Scientist: This site on DNA polymerase beta subunit from Desulfobacterales mixes aromatic and aliphatic side chains with charges and loop backbone. How can a nanobody cover the greasy parts while satisfying the polar ones?

The target: MNISQKNLATYRETARKKENAAKEQIQYRYKKAWKTAYNLSKILKEEFHVTETFVFGSLGYLRPELFHMHSDIDIAVRGLDHKKYYSAVARLMDCDFEVDLIMMDFASNKLRQRIEKEGILL

The starting nanobody: EVQLVESGGGLVQPGGSLRLSCAASGSILSILVMAWYRQAPGKGRELVAGITNTGGTDYADSVKGRFTISRDNAKNTLYLQMNSLRPEDTAVYYCAFLILLRGADYPTDYWGQGTLVTVSS

Computed backbone of the complex, before any changes:
Amino acid sequence: MNISQKNLATYRETARKKENAAKEQIQYRYKKAWKTAYNLSKILKEEFHVTETFVFGSLGYLRPELFHMHSDIDIAVRGLDHKKYYSAVARLMDCDFEVDLIMMDFASNKLRQRIEKEGILL
Amino acid sequence: EVQLVESGGGLVQPGGSLRLSCAASGSILSILVMAWYRQAPGKGRELVAGITNTGGTDYADSVKGRFTISRDNAKNTLYLQMNSLRPEDTAVYYCAFLILLRGADYPTDYWGQGTLVTVSS
């Protein structure tokens, strides 16, 4: 009976479709993450008067294949009043992504140097 | 519209060198990230090297120490110096830029058409 060959071919086709759909979903979320990150930078500059905003982490190197549904948006800033940190975090959490906000002036020297070297200035 | 023009690919013997270039034109406000990807026959596209607008670089483990990425911001041009080339470096190499166009609300990525690099004796 050739049913197993037809079933195997059908499974392979379904697997290819599912893989392609997953890649497209990740690409869409990666693109949305960049749009969100740029908008969050505008909020930080306009409402919290930060002077510089960096994006780092999974978004920092155009690696959409490493970006997934659990990926965070990692943002670092200069010029944020430390007394307004929690207000800023609360403001940024109103989006579809988990956001990690780093104040450069209070980061360890190692983290600051990594962000300055690897981050994207917005 | 943005256009990315790649050059510098070709046939080279193992141990040889090539220098790839990629120049961007269009109504560009800023280029946030520039990167080289490659795709070997029958394989997925992988990052080779990337460079940010602050000068930060990242390299695939397979090319560290042999490849050097650089950018010329005045010319909106990306370079990849490939030394000590190996047969496994044979691939189509693509440049990709994350670009904020004048008037755009957020940056988007743009891709070149690719340039073939063949490393064979």

Colleague: Structures and outcomes here are computed rather than measured, with each effect drawn from comparing predicted interfaces. Numbering is sequential along each chain, without an antibody scheme. Each mutant builds on the incumbent, the best design so far.

Scientist: What does V33M+T57W+D105Y do, with a mutation in each CDR?

Colleague: It comes out behind in the prediction. Originally V33 rests against target L62 and I120, T57 has no stable partner, and D105 grazes target Y38 and N39. The mutant cannot be placed reliably, so contacts offer no explanation.

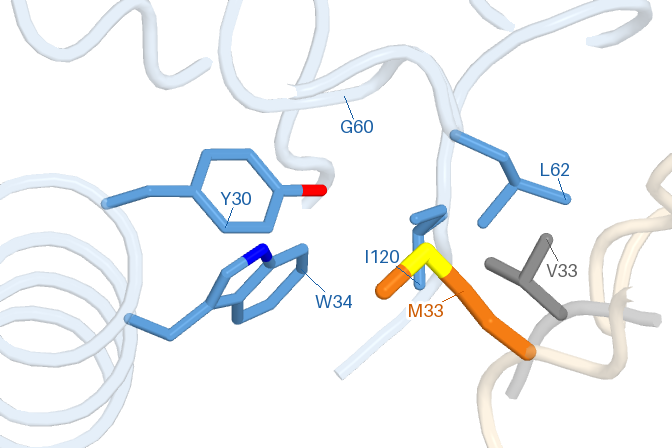
Binder V33M, with the old side chain gray, the new one orange, and target residues including L62 and I120 blue. Only one of the repeated predictions is pictured each time, with dashes for its possible hydrogen bonds; the text counts only contacts that most of the models share.

Scientist: And V33R alone, in CDR1?

Colleague: The modelled interface improves, making this the incumbent. Arginine keeps the packing against target L62 and I120 and adds a hydrogen bond to target Y30, as does binder D109. Its hydrocarbon stem probably substitutes for valine while its tip reaches a polar partner.

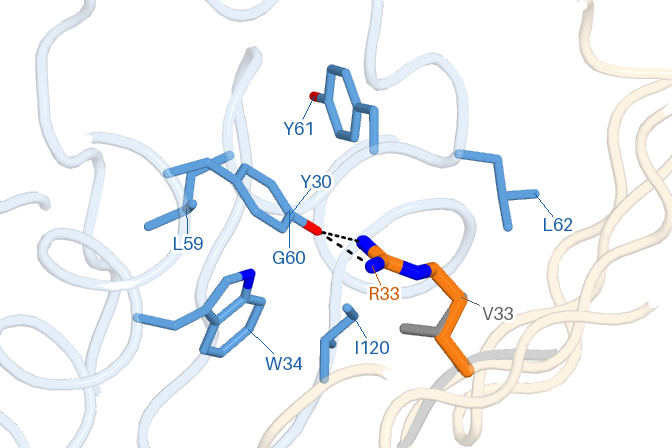
V33R beside target Y30, L62 and I120.

Scientist: What about P107M in CDR3?

Colleague: It is computed to be unfavorable. Methionine retains proline's contacts with target W34 and Y38 and also reaches L122. That doesn't explain the decline; perhaps the loop needs proline's rigidity.

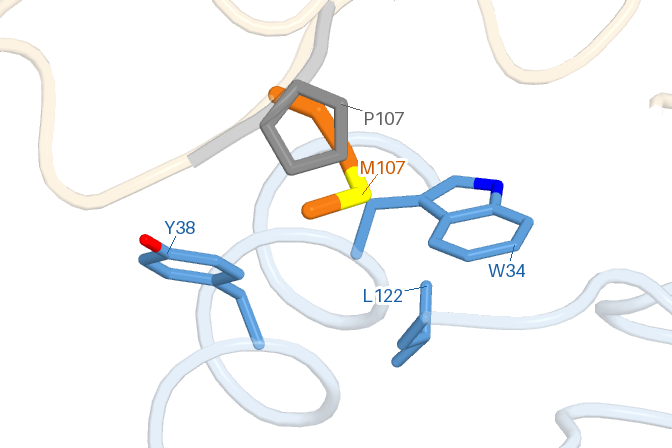
P107M with target W34, Y38 and L122.

Scientist: N53S, in CDR2?

Colleague: The modelled interface deteriorates. Asparagine lies against target L121 and hydrogen-bonds to its backbone, whereas serine, apparently too short, only brushes it. Binder T52 also loses its bond to the target's G119 backbone.

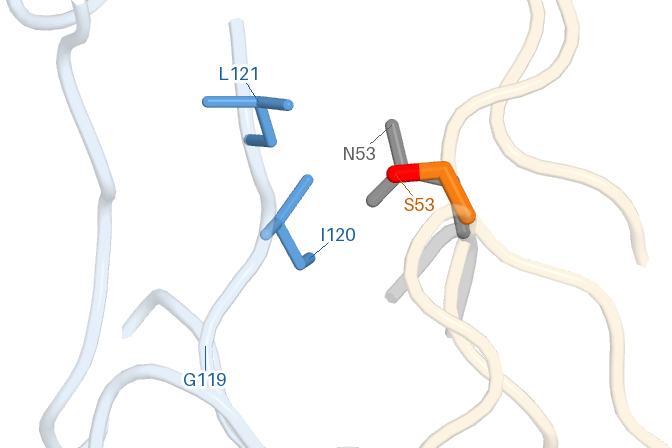
N53S near target G119, I120 and L121.

Scientist: How does L98P fare in CDR3?

Colleague: It falls far behind in the prediction. Leucine leans on target W34; with proline, no dependable arrangement emerges. Lost hydrophobic contact or a distorted backbone could be responsible.

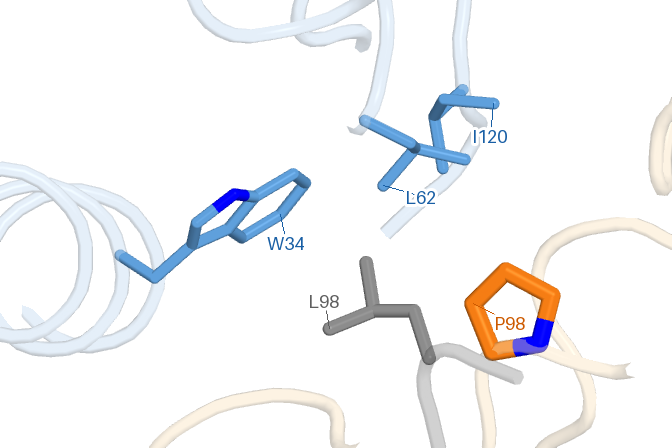
L98P with target W34, L62 and I120.

Scientist: Take L29S+R33V+R102P.

Colleague: That is computed to be strongly unfavorable. Binder positions 29 and 102 have no consistent contact before or after. Valine still covers target L62 and I120, but the bonds from R33 and D109 to target Y30 vanish. The reversion plausibly contributes, though it isn't isolated here.

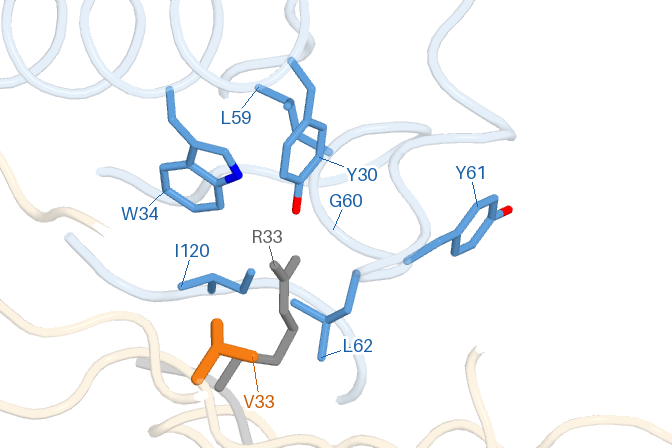
R33V beside target Y30, L62 and I120.

Scientist: What happens with L32E+Y59Q+T108Y, across all three CDRs?

Colleague: The modelled interface deteriorates sharply. Position 32 trades packing against target I120 for a hydrogen bond to target Y38, which binder L100 stops touching. Position 59 loses its backbone bond to target R63, Y108 meets target K31, and binder D58 approaches the like-charged target E118. The new contacts seem poor compensation, but no single mutation can be blamed.

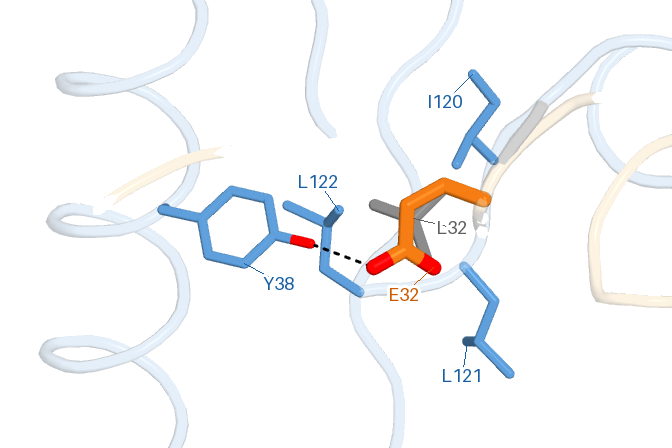
L32E with target Y38, I120 and L122.

Scientist: And T52V in CDR2?

Colleague: It comes out ahead in the prediction and is carried forward. Threonine touches target L62 and bonds to the G119 backbone. The similarly sized valine gives up that bond but nestles among target L62, E118 and I120, while binder T54 gains contact with target F54. Nonpolar packing seems worth more here than the hydroxyl.

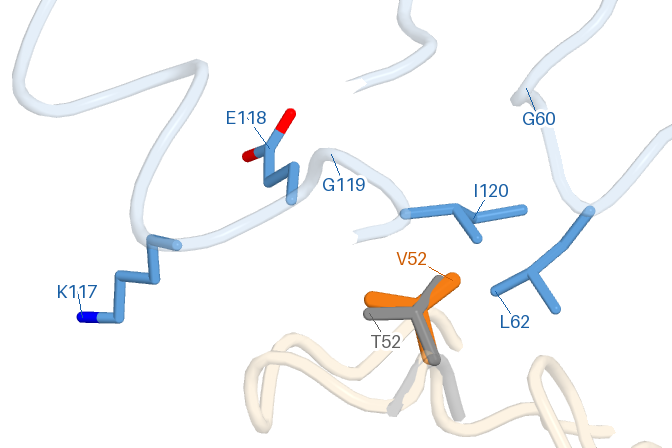
T52V among target L62, E118, G119 and I120.

Scientist: L29R+R33I+L98P?

Colleague: The prediction puts it far behind. R29 gains a hydrogen bond to target Y38, but I33 keeps only target I120, surrendering arginine's contact with L62 and its bonds to Y30 and the Y61 backbone. P98 leaves target W34, and binder I99 takes up contact there. Since L98P alone does badly, it is a likely contributor.

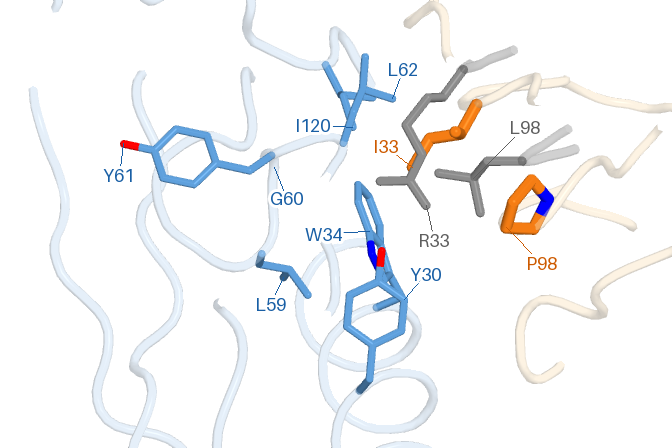
R33I and L98P with target Y30, W34, Y61 and I120.

Scientist: What of R33Y+G50Y+Y106Q?

Colleague: It is computed to be very unfavorable. Both new tyrosines touch target L62, but arginine's hydrogen bonds disappear, as does the salt bridge from binder D58 to target R63. Q106 keeps target K35 and loses Y38. The two rings may crowd this region, although the mutations aren't separated.

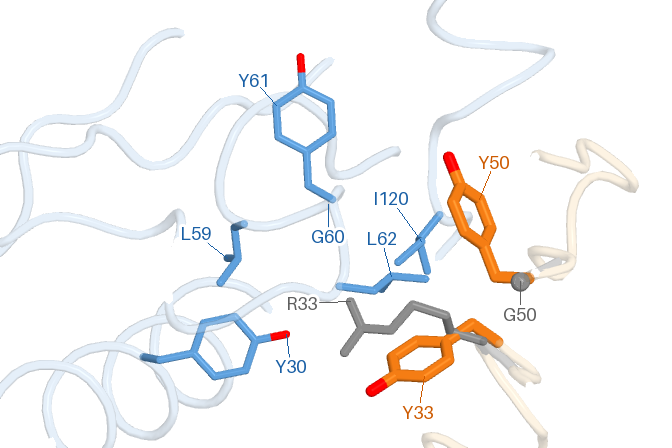
R33Y and G50Y near target Y30, Y61 and L62.

Scientist: And S30R+D105N+Y106K, in CDR1 and CDR3?

Colleague: This is computed to be favorable, and all three join the incumbent. Where serine had no lasting contact, R30 hydrogen-bonds to the backbone of target L122, which binder L32 now touches too. N105 skims target K35 and Y38, K106 keeps only K35, and binder Y37 loses its bond to the target's L62 backbone. Arginine's reach may help, but the credit belongs to the set.

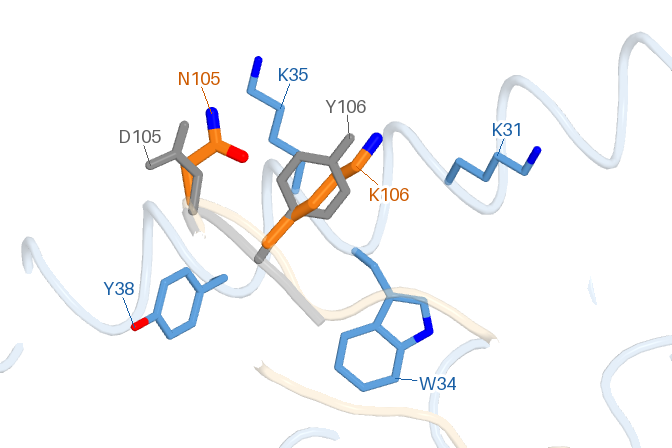
Y106K and D105N beside target K35 and Y38.

Scientist: How about T54K in CDR2?

Colleague: The modelled interface deteriorates badly. Threonine fits against target F54 and bonds to the backbone of target K117 and G119. The lysine mutant has no trustworthy placement; a long, charged side chain probably cannot fit so near that backbone.

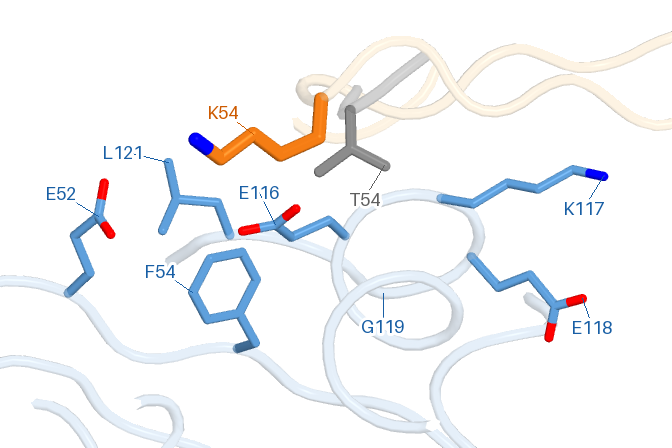
T54K with target F54, K117 and G119.

Scientist: T57I+L98A+L100F?

Colleague: It comes out far behind in the prediction. In the incumbent, T57 grazes target L62, while the CDR3 leucines cover target W34 and Y38. Shrinking one leucine and enlarging the other may spoil that fit, but the mutant's placement is too uncertain to tell.

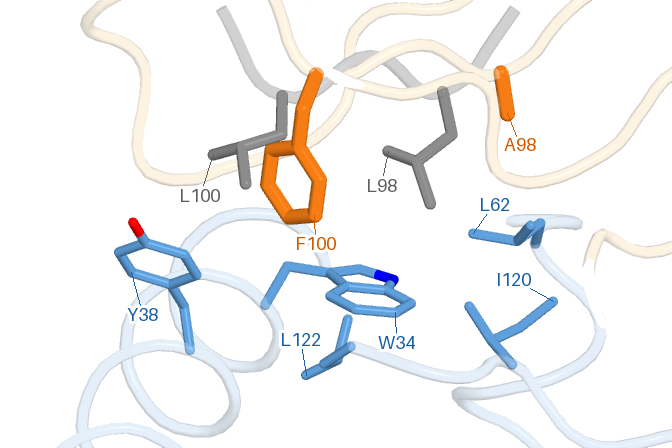
L100F and L98A near target W34 and Y38.

Scientist: What does Y59F do in CDR2?

Colleague: The prediction is about level, so the incumbent stays. This position bonds to target R63 through its backbone, which phenylalanine preserves, so the hydroxyl looks dispensable. Binder R30 loses its bond to target L122 without evident cost.

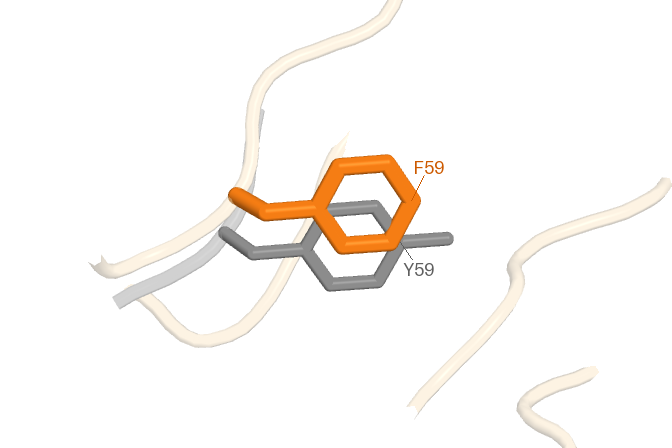
Y59F, with no target residue close enough to draw.

Scientist: And L29S+I51S+T54S?

Colleague: It is computed to be roughly neutral and isn't kept. Position 29 remains unengaged, and 51 still just brushes target L62. S54 loses target F54 but bonds to the backbone of E116 and G119, suggesting that another small hydroxyl side chain can serve. Contacts elsewhere shift both ways.

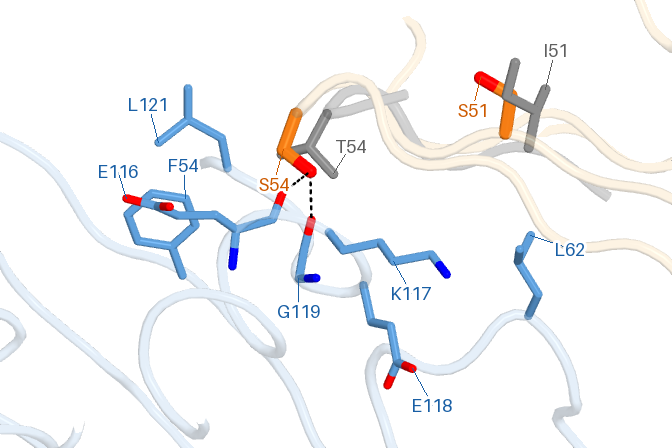
T54S and I51S with target F54, L62, E116 and G119.

Scientist: What about L98I in CDR3?

Colleague: The modelled interface deteriorates greatly. Isoleucine still touches target W34, yet binder R30 and L32 both lose target L122. Branching nearer the backbone may shift the neighboring loops, though the contacts don't fully explain so large a drop.

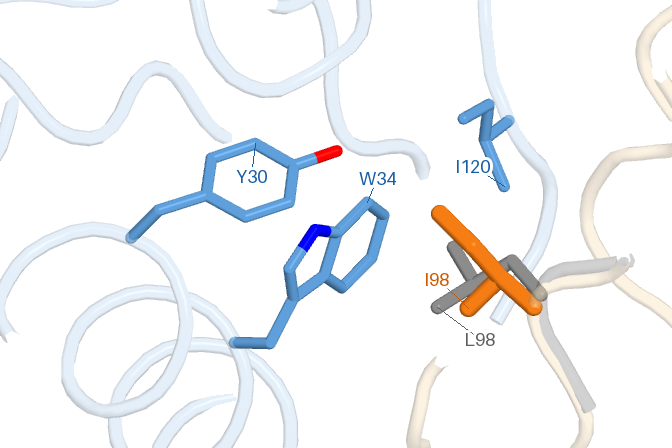
L98I beside target Y30, W34 and I120.

Scientist: Which design is best overall?

Colleague: The one carrying S30R+V33R+T52V+D105N+Y106K, which comes out far ahead of the start, with a confidently predicted interface.

Its sequence: EVQLVESGGGLVQPGGSLRLSCAASGSILRILRMAWYRQAPGKGRELVAGIVNTGGTDYADSVKGRFTISRDNAKNTLYLQMNSLRPEDTAVYYCAFLILLRGANKPTDYWGQGTLVTVSS

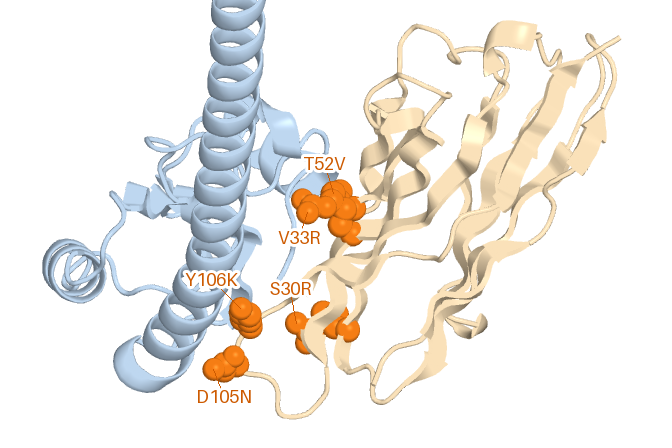
The final complex, with the target pale blue, the binder pale orange, and side chains differing from the start as orange spheres.

Scientist: So what does this target want from a binder?

Colleague: The predictions favor hydrophobic cover edged with hydrogen bonds. Over target L62 and I120, they prefer binder V52 and R33, whose tip also reaches target Y30, with L32 alongside. Along the target's C-terminal backbone, they favor asparagine at binder position 53 and a small hydroxyl residue at 54; R30 is supported only together with N105 and K106. Target W34 and Y38 are covered by binder L98, L100 and P107, with leucine specifically preferred at 98, and target R63 pairs with binder D58.

They disfavor replacing L98, shortening N53, or putting lysine at 54 or methionine at 107, and every combination that removes R33 falls far behind. An added contact is no assurance of a better predicted interface.